User: What surface does the binder cover on this target, a YtkA-like domain-containing protein from a SAR86 cluster bacterium?

Target sequence: MKTFFALSLLLAICSANAADVRMPDLSGVTDKGLKIEIYSELSPISINQIHSWHIRVLNGNEESLELELLQVFGGMPEHDHGLPTQPEVTTRLDNGDYLLEGVRFHMQGHWQLQVEVQYAGVDDTAIIDFDLQ

Starting minibinder, 64 residues: QDLRRRLARLRQKMKIRFDYYFYQGGKEEALRKLRARLRRMWNRFSPEERAEYLRVLRERAAAQ

Here is the predicted structure of the unmutated complex.
């Protein structure tokens, strides 16, 4: 009991030092309410460097969701451009995040990412807008 | 109104997909993959959703 309270206090102290908590590089919410968080291995994201993303997909209880499929599409609405590569999920990491390999952006400007997931026979989508510097 | 918003969202998703496939493999590849996606979605629509989708298409055609 007392060890449990001491551990909880240490976690609360760590939470109070928010500088130790990494914010996602990109985030969004799917049409059906799942939270999508993207942690880029190339941070900040820059053009013409192939890299990987860790994609976290959470339900309303902040629980990592097991997916049947995760796909990422992207384009630039102002330039009618798509992504120059075909990034693919290659594995699910030990923490439940999905490793998306082969990401590369070729132009600065406004991008729209379409994150499509399938889970429990349901299709769901998030569209994430961002400006790439 | 809710169904109209869902159909507008669908058009947005289809454009992002089209631009992605077009940039990857050109027009014919993009059309092939887009048609396959549309067929799957159409087969999952309810009769009410199909009717609303067709009504929106007729409205857009009449506005041209």

Advisor: The site spans several beta strands and their neighboring loops, mixing hydrophobic, polar and acidic side chains. The structures and outcomes here come from a structural model, so they are plausible predictions that no experiment has checked. Each mutant is compared with the reference, the best design so far. That is initially the starting binder, which the model cannot place reliably on the target.

User: How does K15R/Y23L change the binder's affinity for the target?

Advisor: It probably lowers it. Both mutations lie in helix 1: one keeps a positive charge, and the other trades an aromatic ring for a smaller aliphatic group. Neither design docks convincingly, so contacts cannot explain the drop.

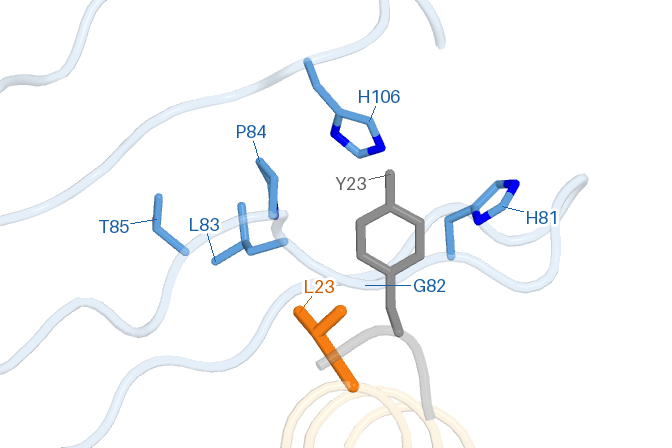
Binder mutation Y23L near target H81, L83, P84 and H106, with the old side chain gray, the new one orange and target residues blue. Only one of the repeated predictions is pictured each time, with dashes for its possible hydrogen bonds; the discussion ignores those that don't recur across predictions.

User: Would you rate I16V/Y23F as positive, negative or null for affinity?

Advisor: Negative, most likely. These conservative changes remove a methyl group and a hydroxyl from helix 1. The placement remains uncertain, leaving no contacts to compare.

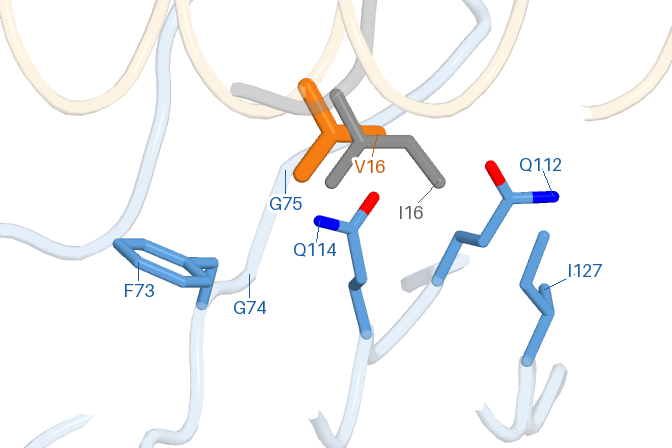
Binder mutation I16V near target F73, G74, Q112, Q114 and I127.

User: What is the verdict on R37H/R44I: tighter, looser or the same binding?

Advisor: Much tighter, by prediction, and this mutant becomes the reference. Two arginines leave helix 2, and the binder now settles into a definite position, with helix 1 along the target. Yet binder H37 makes no lasting contact and I44 only grazes target D123, so their contacts don't explain the gain, and neither mutation can take sole credit.

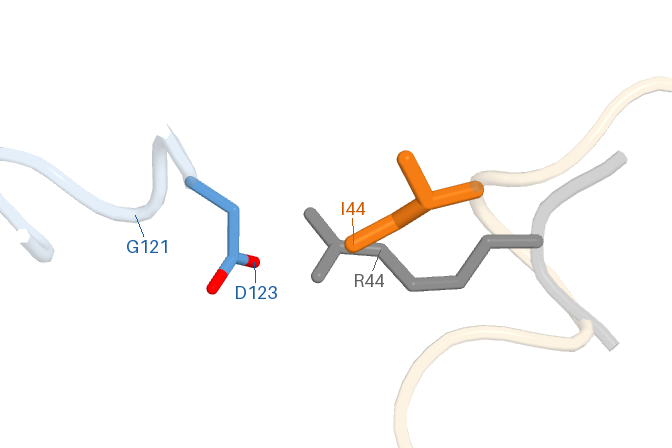
Binder mutation R44I near target G121 and D123.

User: Does I16Q/Q24S outperform the new reference at binding?

Advisor: No, it is predicted to underperform badly. Binder I16 nestles against target F73, G74, Q112, Q114 and I127. Glutamine hydrogen-bonds to Q112 and Q114 but gives up F73 and I127. Binder Q24 hydrogen-bonds to target Q86 and the backbone of L83 and T85, whereas the shorter serine keeps only the Q86 bond. The binder shifts, gaining polar contacts elsewhere, but its R9 lets go of target D31 and I127. The new bonds seem a poor exchange for the lost fit.

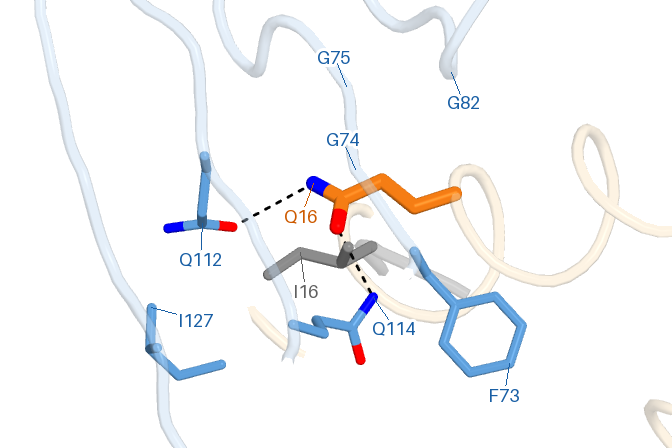
Binder mutation I16Q near target F73, G74, G75, Q112, Q114 and I127.

User: Is the binder worse after K15Y/Q24Y?

Advisor: Yes, its expected binding is far worse, and it has no dependable placement. In the reference, binder K15 forms a salt bridge with target D80, and Q24 bonds to the loop from L83 to Q86. Tyrosine offers neither the charge nor the amide, so either loss could matter.

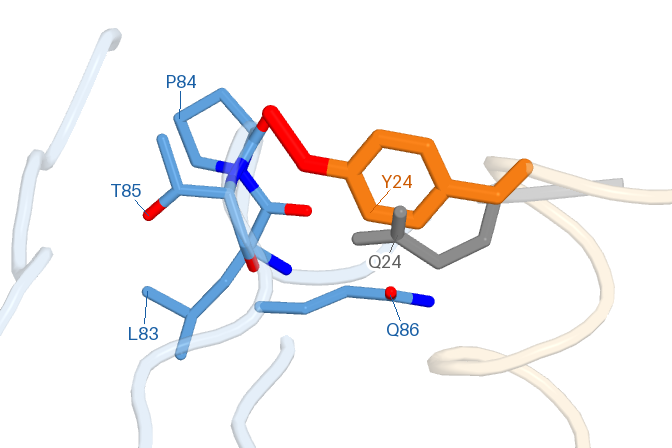
Binder mutation Q24Y near target L83, P84, T85 and Q86.

User: What does K13A/Q24W do to affinity?

Advisor: It probably lowers it sharply, and the docking becomes uncertain. Binder K13 pairs with target D31 and lies against Q114 and T125, which calls for a charge and reach that alanine lacks. Tryptophan at binder position 24 is also a bulky substitute for an amide that bonds to the target's backbone.

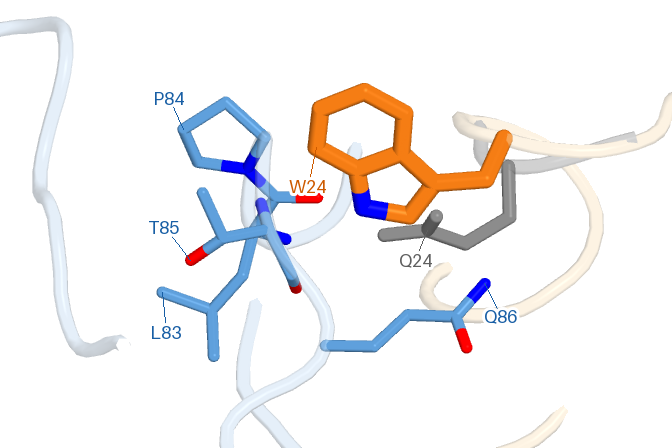
Binder mutation Q24W, overlaid on the reference pose, near target L83, P84, T85 and Q86.

User: Is Q12E/K15G positive, negative or null?

Advisor: Strongly negative, most likely, with no reliable binding position. Binder Q12 rests on target I127, and glutamate puts a charge beside that hydrophobic group. Glycine removes binder K15's bridge to target D80 and tends to destabilize helices. Both make the binder less positive toward an acidic site, which may contribute.

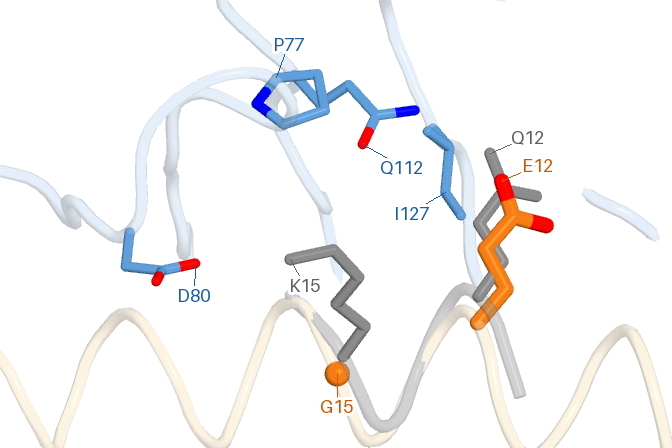
Binder mutations Q12E/K15G near target P77, D80, Q112 and I127.

User: Tighter, looser or the same with I16L/D19E?

Advisor: Far looser, the model predicts, and it cannot settle on a placement. Leucine is as hydrophobic as binder I16 but branches differently, so it may fit poorly by target F73 and G74. Binder D19 touches target D80 and H81 despite sharing D80's charge, and the longer glutamate could aggravate that repulsion.

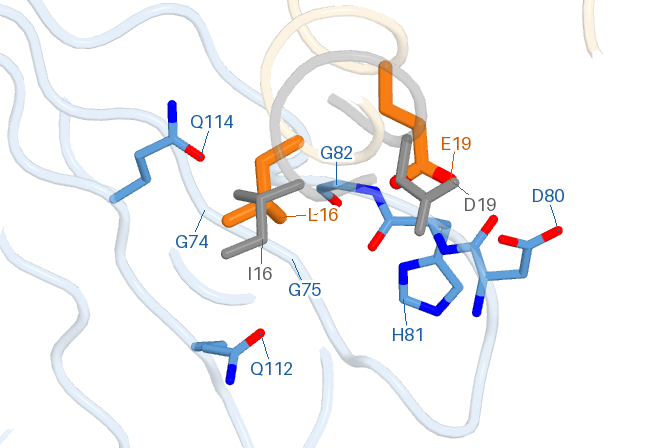
Binder mutations I16L/D19E near target G74, D80, H81, Q112 and Q114.

User: Does D19E/Q24E bind better than the reference?

Advisor: No, it is expected to fall far short, without a clear docking position. Glutamate at binder position 19 keeps a negative charge by target D80. At position 24 it preserves glutamine's shape but cannot donate hydrogen bonds to backbone carbonyls, a possible problem beside target L83 and T85.

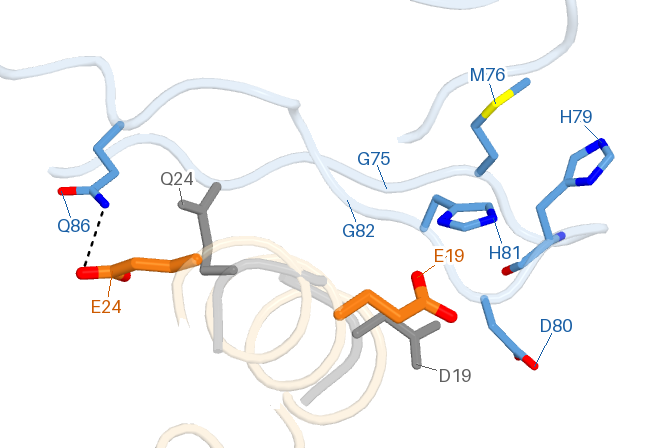
Binder mutations D19E/Q24E near target H79, D80, H81, G82 and Q86.

User: Does Q12E/D19P make it a worse binder?

Advisor: Yes, much worse in the prediction, with the placement in doubt. Proline removes binder D19's like charge beside target D80, but it lacks the backbone NH that a helix needs and may distort helix 1. Binder E12 also replaces the neutral contact with target I127, so this says little about charge removal alone.

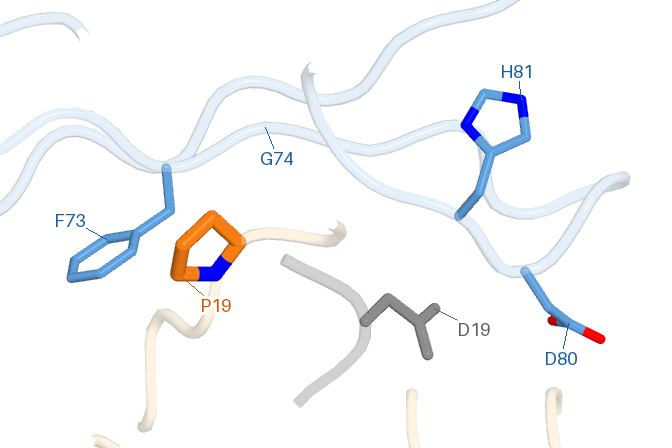
Binder mutation D19P, overlaid on the reference pose, near target F73, G74, D80 and H81.

User: How does affinity respond to Q12N/I44L?

Advisor: It probably falls, though the binder stays docked. Where binder Q12 rests on target I127, the shorter asparagine only brushes I127 and Q112. In helix 2, leucine loses isoleucine's faint contact with target D123. Thinner packing at either place may be responsible.

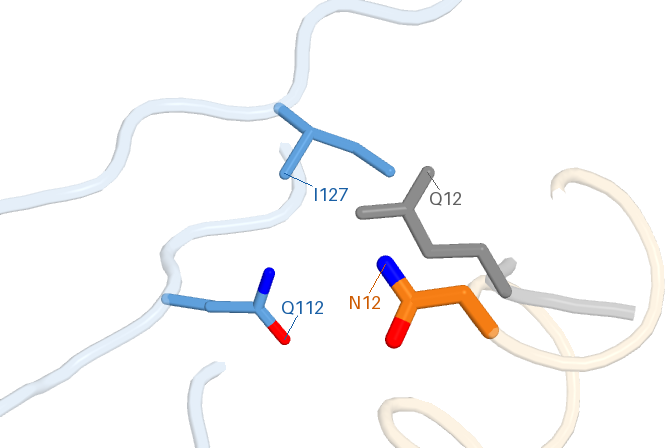
Binder mutation Q12N near target Q112 and I127.

User: How would you rate R9K/Y23R for affinity?

Advisor: Very negative, most likely, and no trustworthy placement emerges. Binder R9 pairs with target D31 and leans on I127; lysine keeps the charge with less reach. Binder Y23 covers target H81, G82, L83, P84 and H106, and hydrogen-bonds to H106. A flexible, charged arginine plausibly cannot replace that ring.

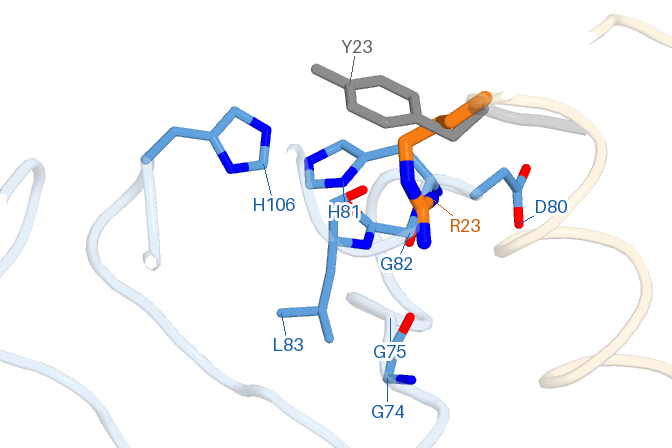
Binder mutation Y23R, overlaid on the reference pose, near target D80, H81, G82, L83 and H106.

User: Is binding tighter, looser or unchanged with K13F/Y23T?

Advisor: Much looser, as modelled, with no settled position. Phenylalanine cannot reproduce binder K13's salt bridge to target D31. Threonine keeps a hydroxyl at binder position 23 but is probably too short to span target H81, P84 and H106 as tyrosine does.

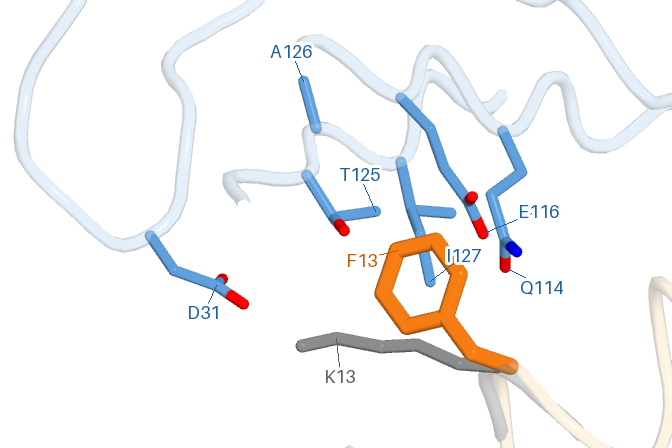
Binder mutation K13F, overlaid on the reference pose, near target D31, Q114, T125 and I127.

User: Does K15E/Y20D beat the reference at binding?

Advisor: No, it is predicted to do far worse, and its docking is unresolved. Glutamate reverses the charge that binder K15 presents to target D80. Binder Y20 sits against target F73, L83 and Q86, a largely hydrophobic patch that should suit a ring better than a small, charged aspartate.

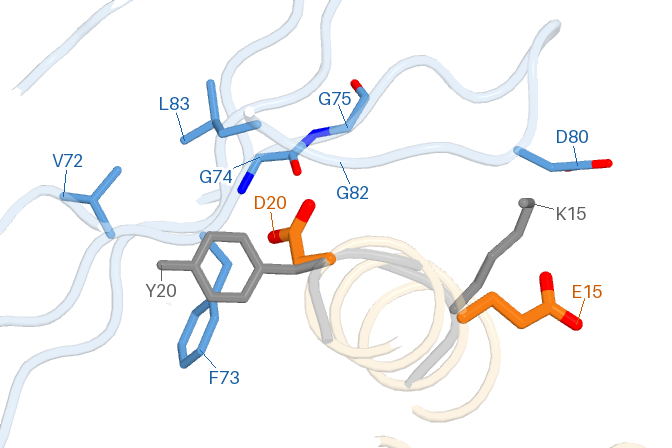
Binder mutations K15E/Y20D, overlaid on the reference pose, near target F73, G74, D80 and L83.

User: Is binding worse after R17Q/Y20H?

Advisor: Yes, it is expected to be worse. Binder Q17 still touches target F73 and adds Q114, but loses arginine's salt bridge with E116. Binder H20 keeps tyrosine's packing partners and hydrogen-bonds to target Q86 and the G74 backbone, while binder Q24 loses its own bond to Q86. The added bonds apparently do not cover the losses.

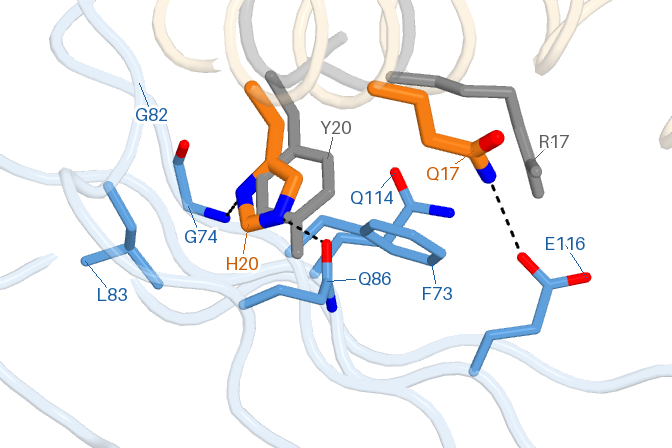
Binder mutations R17Q/Y20H near target F73, G74, L83, Q86, Q114 and E116.

User: How does I44R/R60F change affinity?

Advisor: It probably raises it, and this mutant becomes the reference. Where binder I44 only grazes target D123, the restored arginine forms a salt bridge. Binder K13 also gains a backbone hydrogen bond to target Q114. Position 60, in helix 3, has no lasting target contact with either side chain. The bridge is an appealing explanation, but an indirect effect of F60 remains possible.

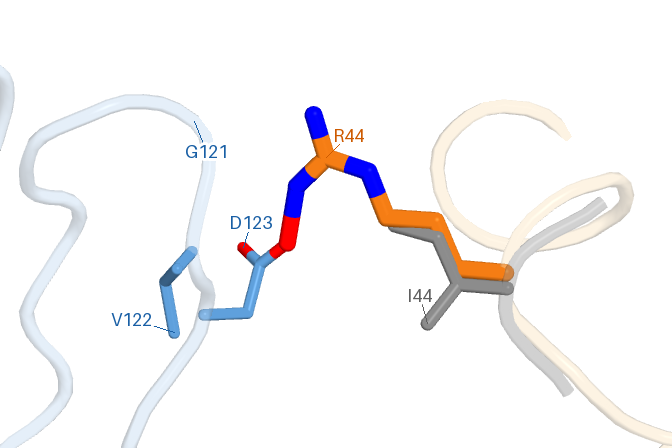
Binder mutation I44R near target G121, V122 and D123.

User: Positive, negative or null for I16N/H37R?

Advisor: Strongly negative, most likely. Binder R37 gains a salt bridge to target E116 that histidine does not make. However, binder N16 hydrogen-bonds to target Q112 and Q114 while losing isoleucine's packing against F73, G74 and I127. The resemblance to I16Q suggests that this spot needs hydrophobic bulk, though R37 could share the blame.

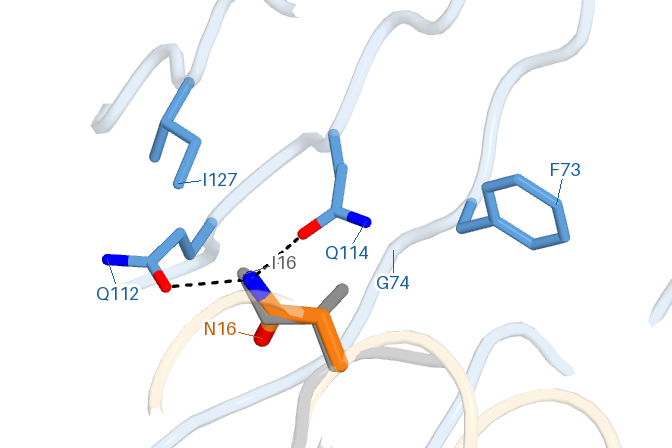
Binder mutation I16N near target F73, G74, Q112, Q114 and I127.

User: What is the verdict on K15R/Y23L, applied to the current reference?

Advisor: Far looser, by prediction, and this time contacts suggest why. Despite its charge, binder R15 fails to keep lysine's bridge to target D80. Binder L23 retains target G82, L83 and P84 but loses H81 and H106, including the hydrogen bond. Binder K13's backbone bond to target Q114 also disappears.

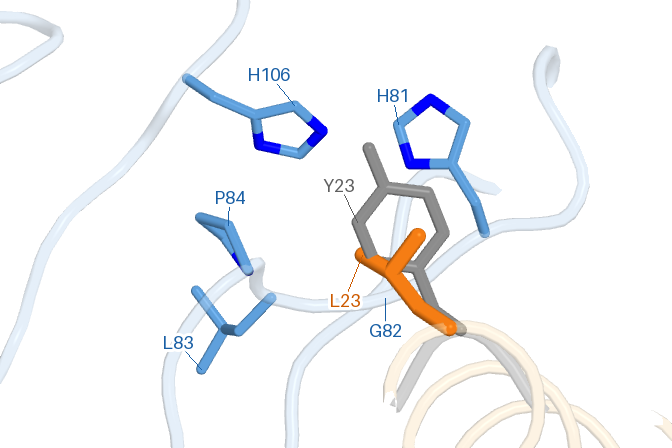
Binder mutation Y23L near target H81, G82, L83, P84 and H106.

User: Which design comes out best overall?

Advisor: The one carrying R37H/R44I followed by I44R/R60F, predicted to bind far better than the start through a confidently modelled interface. Its net mutations are R37H/R60F. Neither residue steadily touches the target, so their benefit may be indirect.

Final binder sequence: QDLRRRLARLRQKMKIRFDYYFYQGGKEEALRKLRAHLRRMWNRFSPEERAEYLRVLREFAAAQ

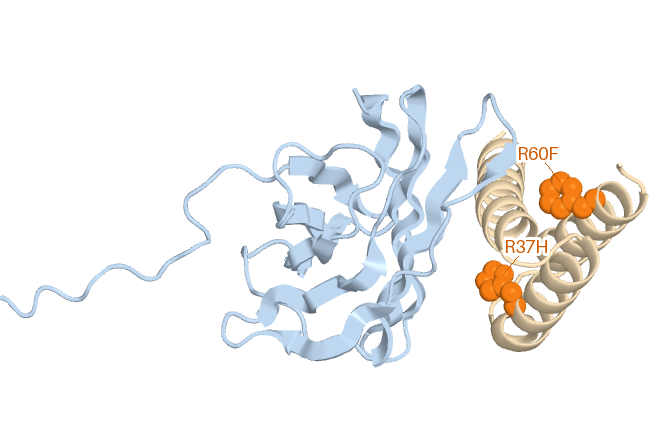
The final complex, with the target pale blue, the binder pale orange and side chains that differ from the start as orange spheres.

User: So what does this target want from a binder?

Advisor: The predictions favor an intact helix 1 with a hydrophobic center. Binder I16 and Y20 flank target F73, supported by R17 and Y21. Binder Y23 offers a ring and hydroxyl toward target H81 and H106, Q24 an amide to the L83 to Q86 loop, and Q12 a neutral contact with I127.

Around that center, they favor positive side chains facing the target's acids: binder R9 and K13 at D31, K15 at D80, R17 at E116 and, from helix 2, R44 at D123.

They disfavor polar residues at binder position 16, nonaromatic ones at 23, bulky rings at 24, and new acids, glycine or proline along the binding face. Even conservative swaps appear in mutants with weaker predicted binding. Because every mutant carries paired mutations, each single-position preference remains an inference.